# Replacements in an antibody Fv against a bacterial DUF5659 protein

Target, a bacterial DUF5659 domain-containing protein: MRKDVTSLFETSSLPLAGAIICSGISLDSVVKNPDGKSVFIFDRSNNPGLDQVIQDFWKKSLRTEPNAFWEAIRFLKSRIYGG

Starting Fv, numbered sequentially along each chain: VH: QVQLVQSGAEVKKPGASVKVSCKASGYTSPYWIISWVRQAPGQGLEWMGVIDWEGRTKYAQKLQGRVTMTTDTSTSTAYMELRSLRSDDTAVYYCARNFEDLMDVWGQGTTVTVSS VL: DIQMTQSPSSLSASVGDRVTITCRASEDIDYGLSWYQQKPGKAPKLLIYAADNLKTGVPSRFSGSGSGTDFTLTISSLQPEDFATYYCQQYYSGSTFGQGTKLEIK

This is the structural model for those sequences.
């Protein structure tokens, strides 16, 4: 989808971040904003498939195995709350 | 809450340069991606380029060679410099935060007038 | 650069009308299209992203459709506060805005 600008993609969406992880793309980092909202950061430079996953998610065509998706969500929540 | 606050209006002569600032207000984050968009009087929006917190940039092809975007992370401020100004560079210049590849928070705009 | 062409350039409609604005890309941009609303003296406001995803807080009377090169913004029942100029934006490669559609309420 996006062919330009930066190597980083950021999102506060648990469903989108979980879908990215299910697709085999590792979480780069998590940043907590002062208001308490977590932002998940992914690196495009080592993950050429990232933009396609994001596009497929938005057009509602992305498919994932349910247990893998749940495990990705649990992982993300542990990064938010487990510290 | 996040706000983008831009520097004040500028009046310039042709051939000069202008540097507009865009400061994040309300809270700070090291992870800012800022787009710049301008709008000439009575005209539509024109995307100028984007910069991330690592200093990587992409510029509109029309402006390549005349525009430089920078950041100062210590002050949470992004800058856009446009050189070799022409009268058709007269516009309101906006900064906008890119989040999820979208411009969801916009600055108030900075009017730049280029006249002889 | 990818060119974006909006149609119509301006349009007048009555409250309650269904309004349709189109946007055409000069090359395939898949779903990399957003729609913005801009009122006089204000910065643009994001309405729709990825062609048909409604931004949180935007009224459900707004909808988007299309993919590839042809895209549509629809307002199903026009309200007085919808008087504005509307822009499409491709963000597939760099970014390009359409020239805008000025919507006037009769």
């Amino acid at each position: 989808m996006r062919k330009d600008v930066t190597s980083l993609f950021e999102t506060s969406s648990l469903p989108l971040a979980g879908a990215i992880i299910c697709s085999g793309i590792s979480l780069d980092s998590v940043v907590k904003n002062p208001d308490g909202k977590s932002v998940f950061i992914f690196d495009r430079s080592n993950n050429p498939g990232l933009d396609q996953v994001i596009q497929d998610f938005w057009k509602k065509s992305l498919r994932t195995e349910p247990n893998a998706f749940w495990e990705a969500i649990r992982f993300l929540k542990s990064r938010i709350y487990g510290g | 809450q996040v706000q983008l606050v831009q520097s004040g209006a500028e009046v310039k002569k042709p051939g000069a340069s202008v540097k507009v600032s865009c400061k994040a207000s309300g809270y700070t984050s090291p992870y800012w991606i800022i787009s710049w968009v301008r709008q000439a009087p009575g005209q539509g929006l024109e995307w100028m380029g984007v910069i991330d917190w690592e200093g990587r940039t992409k510029y509109a092809q029309k402006l390549q060679g005349r525009v430089t975007m920078t950041t100062d992370t210590s002050t949470s401020t992004a800058y856009m410099e446009l050189r070799s100004l022409r009268s058709d560079d007269t516009a309101v210049y906006y900064c906008a935060r890119n989040f999820e590849d979208l411009m969801d928070v916009w600055g108030q705009g900075t009017t730049v007038t280029v006249s002889s | 650069d990818i060119q974006m062409t909006q149609s119509p350039s301006s349009l007048s409609a009555s409250v309650g009308d269904r309004v349709t604005i189109t946007c055409r890309a000069s090359e395939d941009i898949d779903y990399g299209l957003s729609w913005y609303q801009q009122k006089p003296g204000k910065a643009p406001k994001l309405l729709i992203y990825a062609a048909d995803n409604l931004k949180t807080g935007v009224p459900s009377r707004f909808s988007g459709s299309g993919s590839g090169t042809d895209f549509t913004l629809t307002i199903s029942s026009l309200q007085p506060e919808d008087f504005a100029t509307y822009y499409c934006q491709q963000y597939y490669s760099g970014s390009t805005f359409g020239q805008g559609t000025k919507l006037e309420i009769k």

None of these binders was made or assayed; all structures and outcomes were computed.

## 1. Heavy I33→R

Heavy I33, in CDR-H1, grazed target T6, L8 and E10. Predicted affinity following I33→R turned out essentially unchanged, and the starting design remained the running best.

The arginine rested against target T6 and formed a salt bridge with E10, but also came near target R44. Attraction and repulsion may have cancelled.

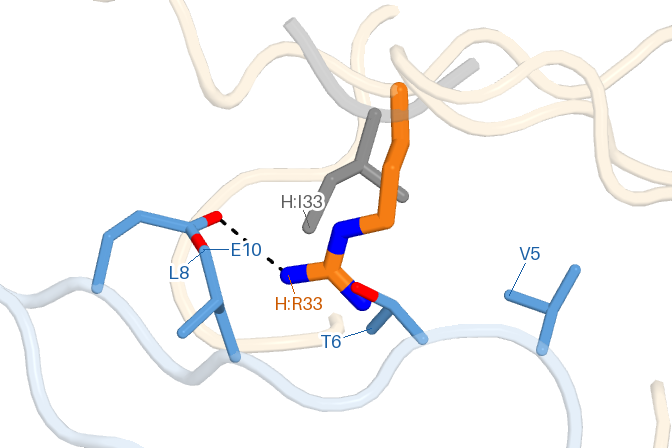
Heavy I33→R, with the old side chain gray, the new one orange, and target V5, T6, L8 and E10 blue. Only one of the repeated predictions is pictured each time, with dashes for its possible hydrogen bonds; a bond that most other predictions lack is treated as absent in the text.

## 2. Heavy T28→A

Heavy T28, in CDR-H1, only brushed target P34. Judged against the running best, the mutant's modelled hold was neither firmer nor looser, and it was set aside.

Alanine packed against target P34, a small nonpolar contact that apparently added little.

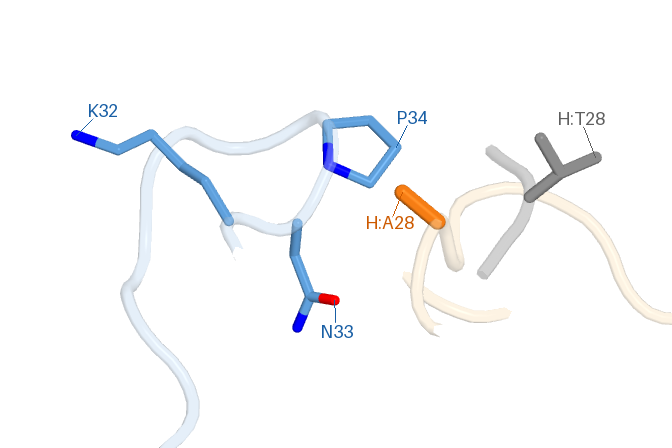
Heavy T28→A, overlaid beside target K32, N33 and P34.

## 3. Heavy E54→Y

Heavy E54, in CDR-H2, had no persistent contact with the target. E54→Y was predicted to be a wash and was not kept.

The ring lay against target L8, while light D30 lost its hydrogen bond to target Q55. That loss may have offset the new hydrophobic contact.

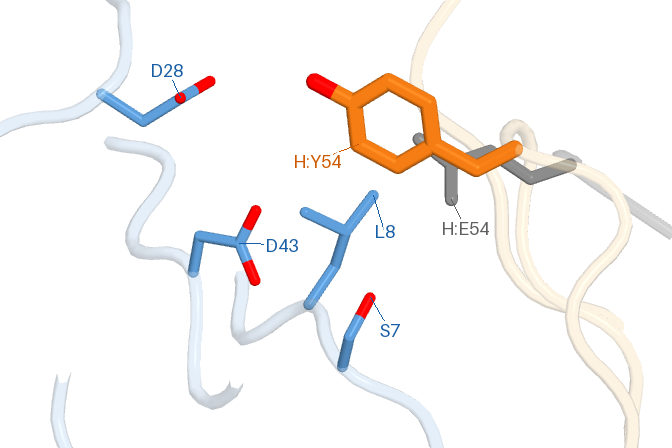
Heavy E54→Y with target S7, L8, D28 and D43.

## 4. Heavy T28→A + light Y49→F

Heavy T28 skimmed target P34, and light Y49, a framework residue, leaned on target W58. In the predictions, the mutant performed better than the running best, and both replacements were carried forward.

Light F49 stayed against target W58, and the heavy A28 backbone hydrogen-bonded to target N33. Heavy Y27 and S29 gained hydrogen bonds to target E10, while heavy Y31 left target V31. Since T28→A alone had been neutral, the gain probably came from Y49→F or the combination. Removing the hydroxyl may have spared the cost of burying a polar group beside the tryptophan.

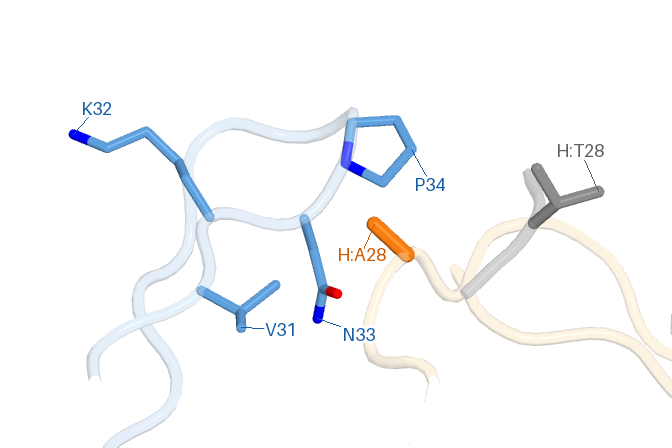
Heavy T28→A, overlaid beside target V31, K32, N33 and P34.

## 5. Heavy R56→E + light Y31→N

Heavy R56, in CDR-H2, lay against target V5 and T6 and hydrogen-bonded to S7 and the V5 backbone. Light Y31, in CDR-L1, rested on target K59. Computed affinity following these replacements turned out higher, and the mutant became the running best.

Heavy E56 still touched target T6 and hydrogen-bonded to both the side chain and backbone of S7. Light N31 packed against target Q55 and K59 and bonded to the Q55 backbone. Heavy Y31, W53 and E54 gained packing on target V31, I41 and L8, respectively, although heavy Y31 left target L8 and heavy Y27 and S29 lost their bonds to target E10. Shorter polar side chains may have fitted the target's backbone better, but neither replacement was tried alone.

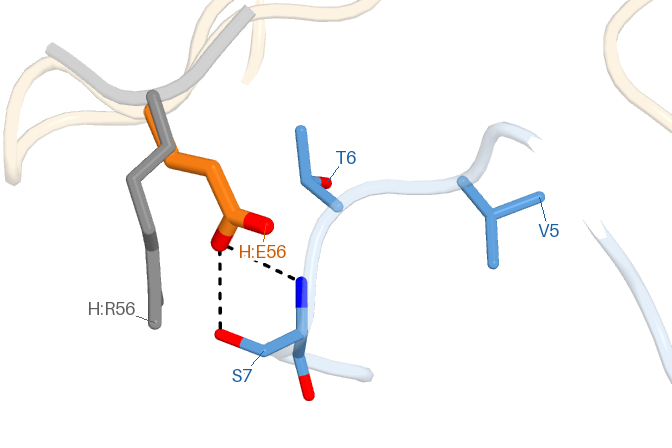
Heavy R56→E, overlaid beside target V5, T6 and S7.

## 6. Light Y91→F + light S93→K

In CDR-L3, the light Y91 backbone hydrogen-bonded to target R2, and light S93 grazed target K3 and D4. Judged against the running best, the mutant's predicted hold was far looser, and it was dropped.

No reliable binding arrangement emerged. A lysine near target R2 and K3 may have been repelled. Phenylalanine could in principle have kept the backbone bond, though a role for the lost hydroxyl could not be excluded.

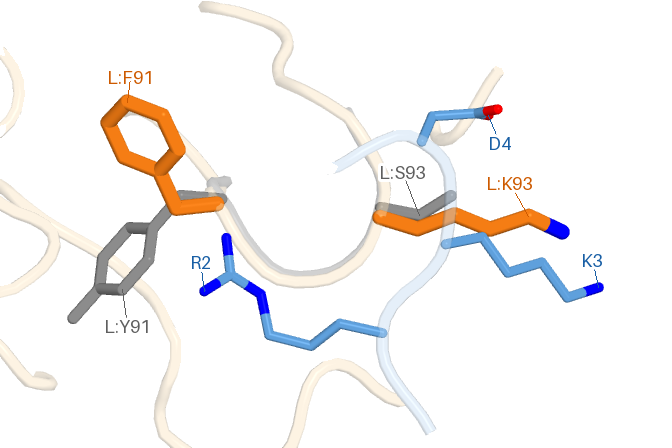
Light Y91→F + light S93→K, overlaid beside target R2, K3 and D4.

## 7. Heavy D101→Q

Heavy D101, in CDR-H3, formed salt bridges with target R2 and R44, touched target F9 and sat near the like-charged target D51. D101→Q was predicted to be a large setback and was not kept.

The complex could not be modelled with confidence. Neutral glutamine would have eased repulsion from target D51, but losing the salt bridges probably cost much more.

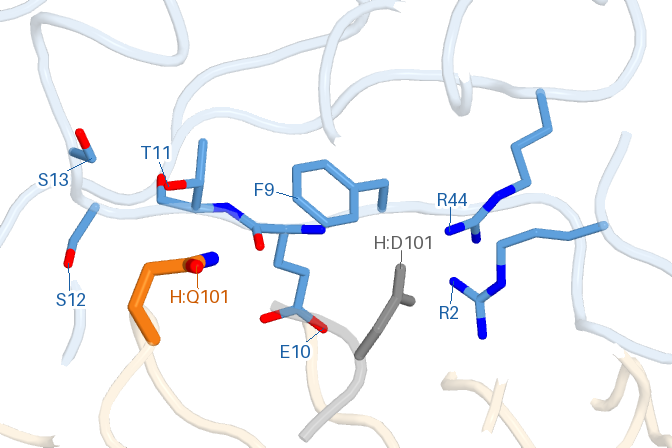
Heavy D101→Q, overlaid among target residues including R2, F9 and R44.

## 8. Heavy Y31→E + heavy F99→H

Heavy Y31, in CDR-H1, covered target V31 and I41, while heavy F99, in CDR-H3, lay across target E10, T11, S12 and V39. The mutant performed far worse than the running best in the predictions and was discarded.

Its placement on the target was uncertain. Both replacements put more polar groups against nonpolar surface, and the glutamate may also have been repelled by target E10. Their separate effects were unresolved.

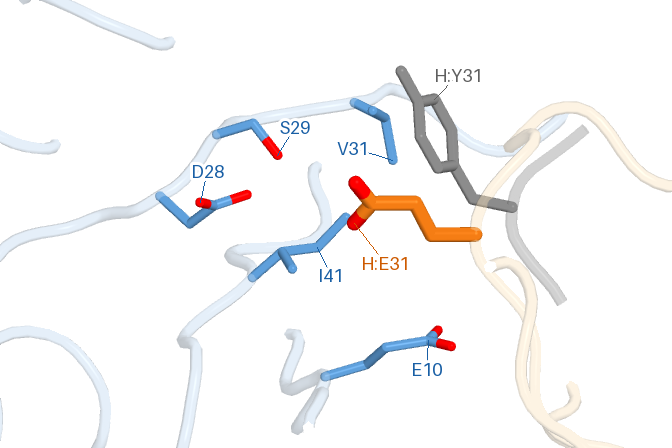
Heavy Y31→E, overlaid beside target E10, D28, S29, V31 and I41.

## 9. Heavy T57→L + heavy F99→L

Heavy T57, in CDR-H2, had no stable target contact, and heavy F99 spanned target E10, T11, S12 and V39. Predicted affinity following the pair turned out lower, so the running best stood.

Heavy L57 just reached target T6. Heavy L99 kept target E10 and T11 but lost S12 and V39. Leucine was plausibly too small to cover the ring's patch, although T57→L may have contributed.

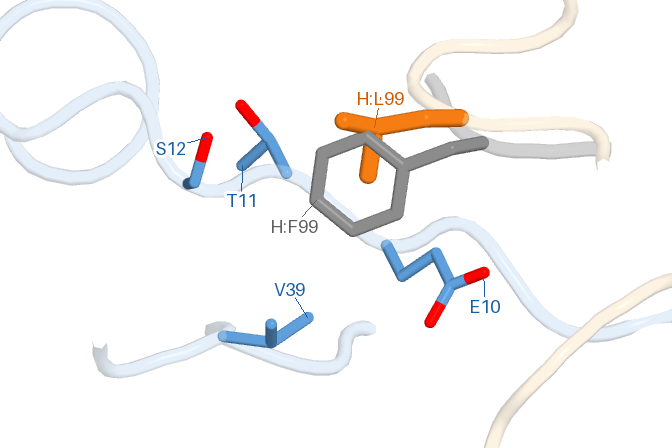
Heavy F99→L with target E10, T11, S12 and V39.

## 10. Heavy P30→K

Heavy P30, in CDR-H1, made no lasting contact with the target. Judged against the running best, the mutant's modelled hold was firmer, and P30→K was carried forward.

Lysine made no lasting contact either, so the contacts did not explain the gain. A change in the loop's flexibility or charge was a possible cause.

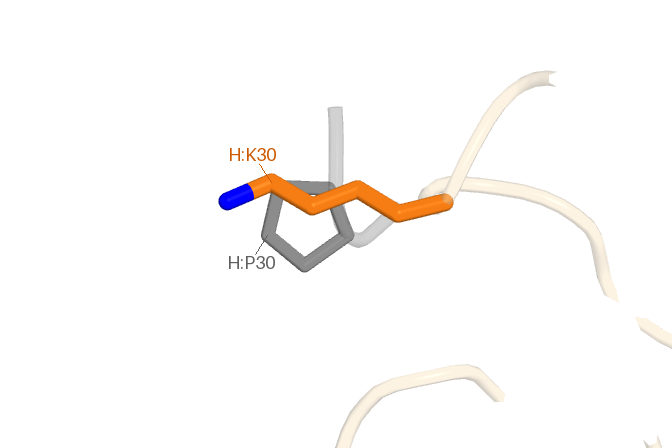
Heavy P30→K, with no target residue near enough to be drawn.

## 11. Heavy D101→I + light N53→T

Heavy D101 still paired with target R2 and R44 beside F9. Light N53, in CDR-L2, packed against target W58 and hydrogen-bonded to its backbone and to target K60. The pair was computed to be a major setback and was dropped.

No dependable complex was obtained. Isoleucine could not form salt bridges, and threonine may have been too short for the asparagine's bonds. Given the result with D101→Q, losing the charge might alone have been enough.

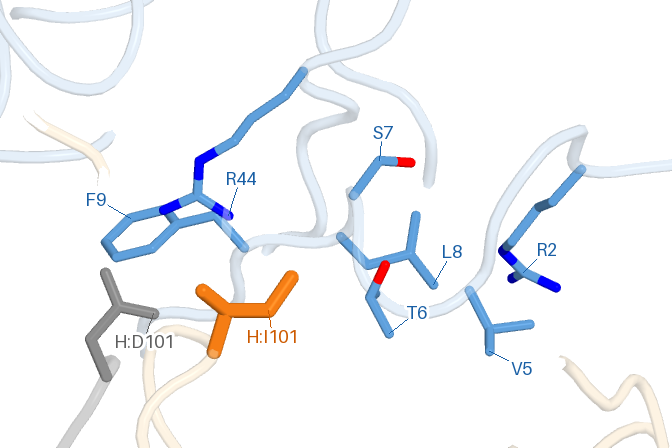
Heavy D101→I among target residues including R2, F9 and R44.

## 12. Heavy Y31→R + heavy N98→D

Heavy Y31 rested on target V31, and heavy N98, in CDR-H3, brushed target E10. The mutant was predicted to perform worse than the running best and was not kept.

Both new residues retained those contacts, and heavy Y27 gained packing on target P34, so the contacts gave no clear explanation. Arginine may have suited the valine less well than a ring did, or aspartate may have repelled target E10.

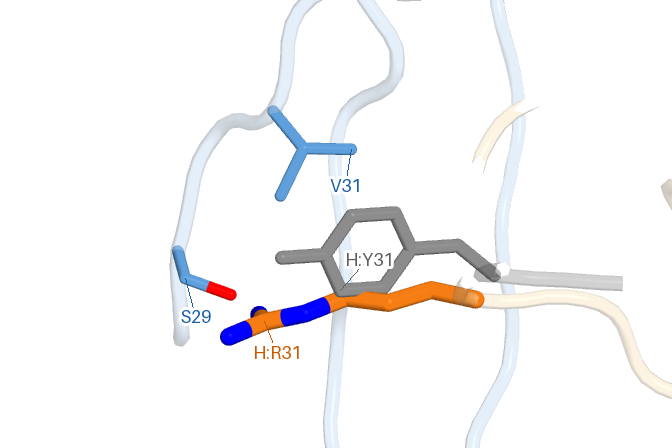
Heavy Y31→R with target S29 and V31.

## 13. Heavy I33→R

In the running best, heavy I33 now packed against target E10. Computed affinity following I33→R turned out far lower, and isoleucine was retained.

The mutant had no convincing bound arrangement, although the same replacement had been neutral in the starting design. The intervening replacements may have shifted the fit, leaving less room for arginine.

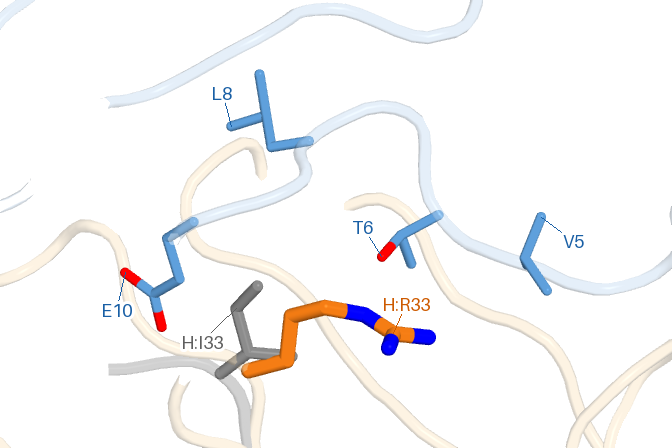
Heavy I33→R, overlaid beside target V5, T6, L8 and E10.

## 14. Light F49→Y

Light F49 lay against target W58, and this replacement restored the original tyrosine. Judged against the running best, the mutant's predicted hold was much looser, so phenylalanine stayed.

Tyrosine still met target W58, but heavy I33 and W53 lost their packing on target E10, as did light N31 on target Q55. A single hydroxyl thus seemed to disturb the seating of both chains, supporting a role for Y49→F in mutant 4.

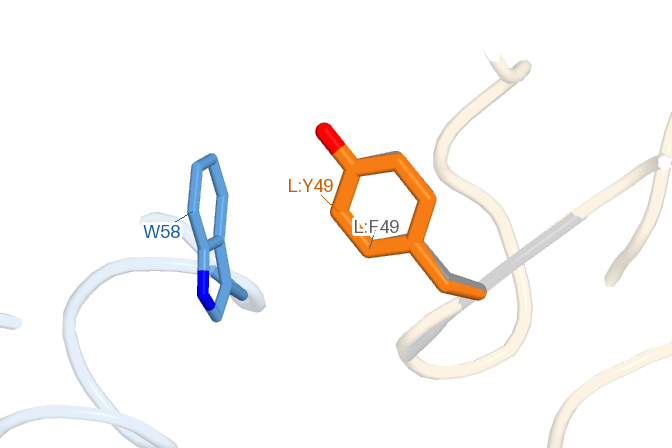
Light F49→Y with target W58.

## 15. Heavy W53→R + light Y92→Q

Heavy W53, in CDR-H2, covered target L8, E10 and I41. Light Y92, in CDR-L3, lay against target R2 and hydrogen-bonded to it through its own backbone. The pair was a predicted setback and was set aside.

Heavy R53 found no steady partner, and light Q92 hydrogen-bonded to target Q55 instead of R2. Heavy E54 left target L8, and light S93 lost its bond to the target K3 backbone. Lost aromatic packing at either site could have explained the decline.

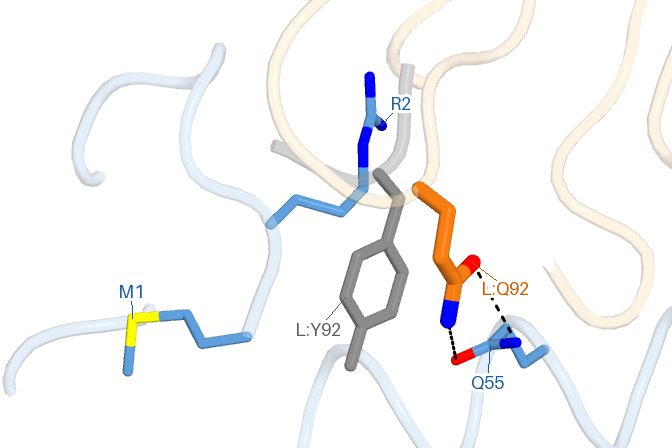
Light Y92→Q with target M1, R2 and Q55.

## 16. Light D30→T

Light D30, in CDR-L1, touched target Q55 and formed a salt bridge with target K59. As modelled, the mutant performed worse than the running best and was not kept.

Threonine packed against target Q55 and hydrogen-bonded to it, but the salt bridge was gone. Heavy W53 also lost packing on target E10 and I41, and light Y92 on target R2. The charge pair had probably helped position the wider interface.

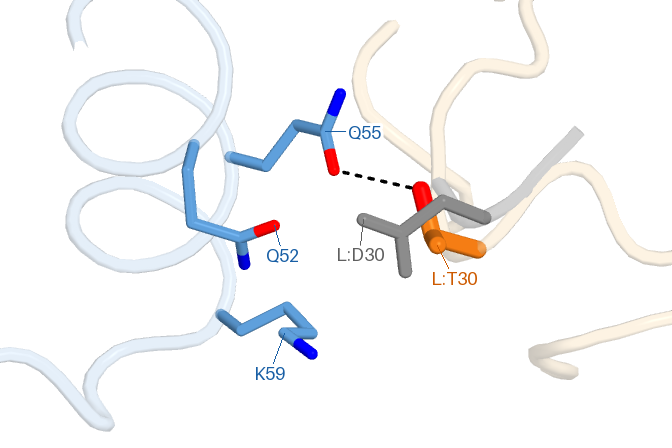
Light D30→T with target Q52, Q55 and K59.

## The overall best design

Mutant 10 was the overall best, carrying heavy T28→A + P30→K + R56→E and light Y31→N + Y49→F. It was predicted to bind far better than the starting design, with a confidently modelled interface.

Final sequence: VH: QVQLVQSGAEVKKPGASVKVSCKASGYASKYWIISWVRQAPGQGLEWMGVIDWEGETKYAQKLQGRVTMTTDTSTSTAYMELRSLRSDDTAVYYCARNFEDLMDVWGQGTTVTVSS VL: DIQMTQSPSSLSASVGDRVTITCRASEDIDNGLSWYQQKPGKAPKLLIFAADNLKTGVPSRFSGSGSGTDFTLTISSLQPEDFATYYCQQYYSGSTFGQGTKLEIK

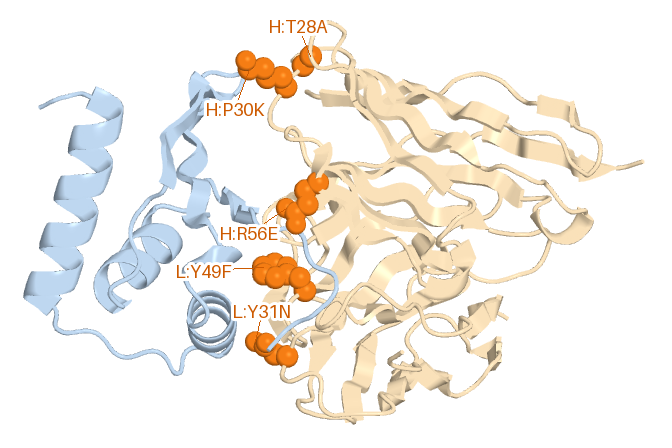
The whole final complex, with the target pale blue, the binder pale orange and the side chains that differ from the start as orange spheres.

## What this target wants from a binder

In CDR-H3, the predictions favored an acid at heavy 101, facing target R2 and R44, and a nonpolar ring at heavy 99, reaching target S12 and V39. Between them, heavy E100, never varied, paired backbone to backbone with target E10. Aromatic residues at heavy 31 and 53 covered target V31, L8 and I41, although these rings and heavy F99 were only replaced alongside other residues.

On the light chain, the predictions favored phenylalanine over tyrosine at 49, against target W58, and an acid at 30, against target K59. Light N53 bonded to target W58 and K60, and CDR-L3 held target R2 and K3 largely through backbone hydrogen bonds. The hydrogen-bonding residues light N31 and heavy E56 were favored together. Lysine was preferred to proline at heavy 30 without any steady contact.

The predictions argued against neutralizing heavy D101 or light D30, adding a hydroxyl to light F49 and, less certainly, trading the packing rings for smaller or charged groups or placing lysine at light 93. Arginine at heavy 33 was tolerated at the start but strongly disfavored later, so a neutral replacement needed rechecking once the design had changed.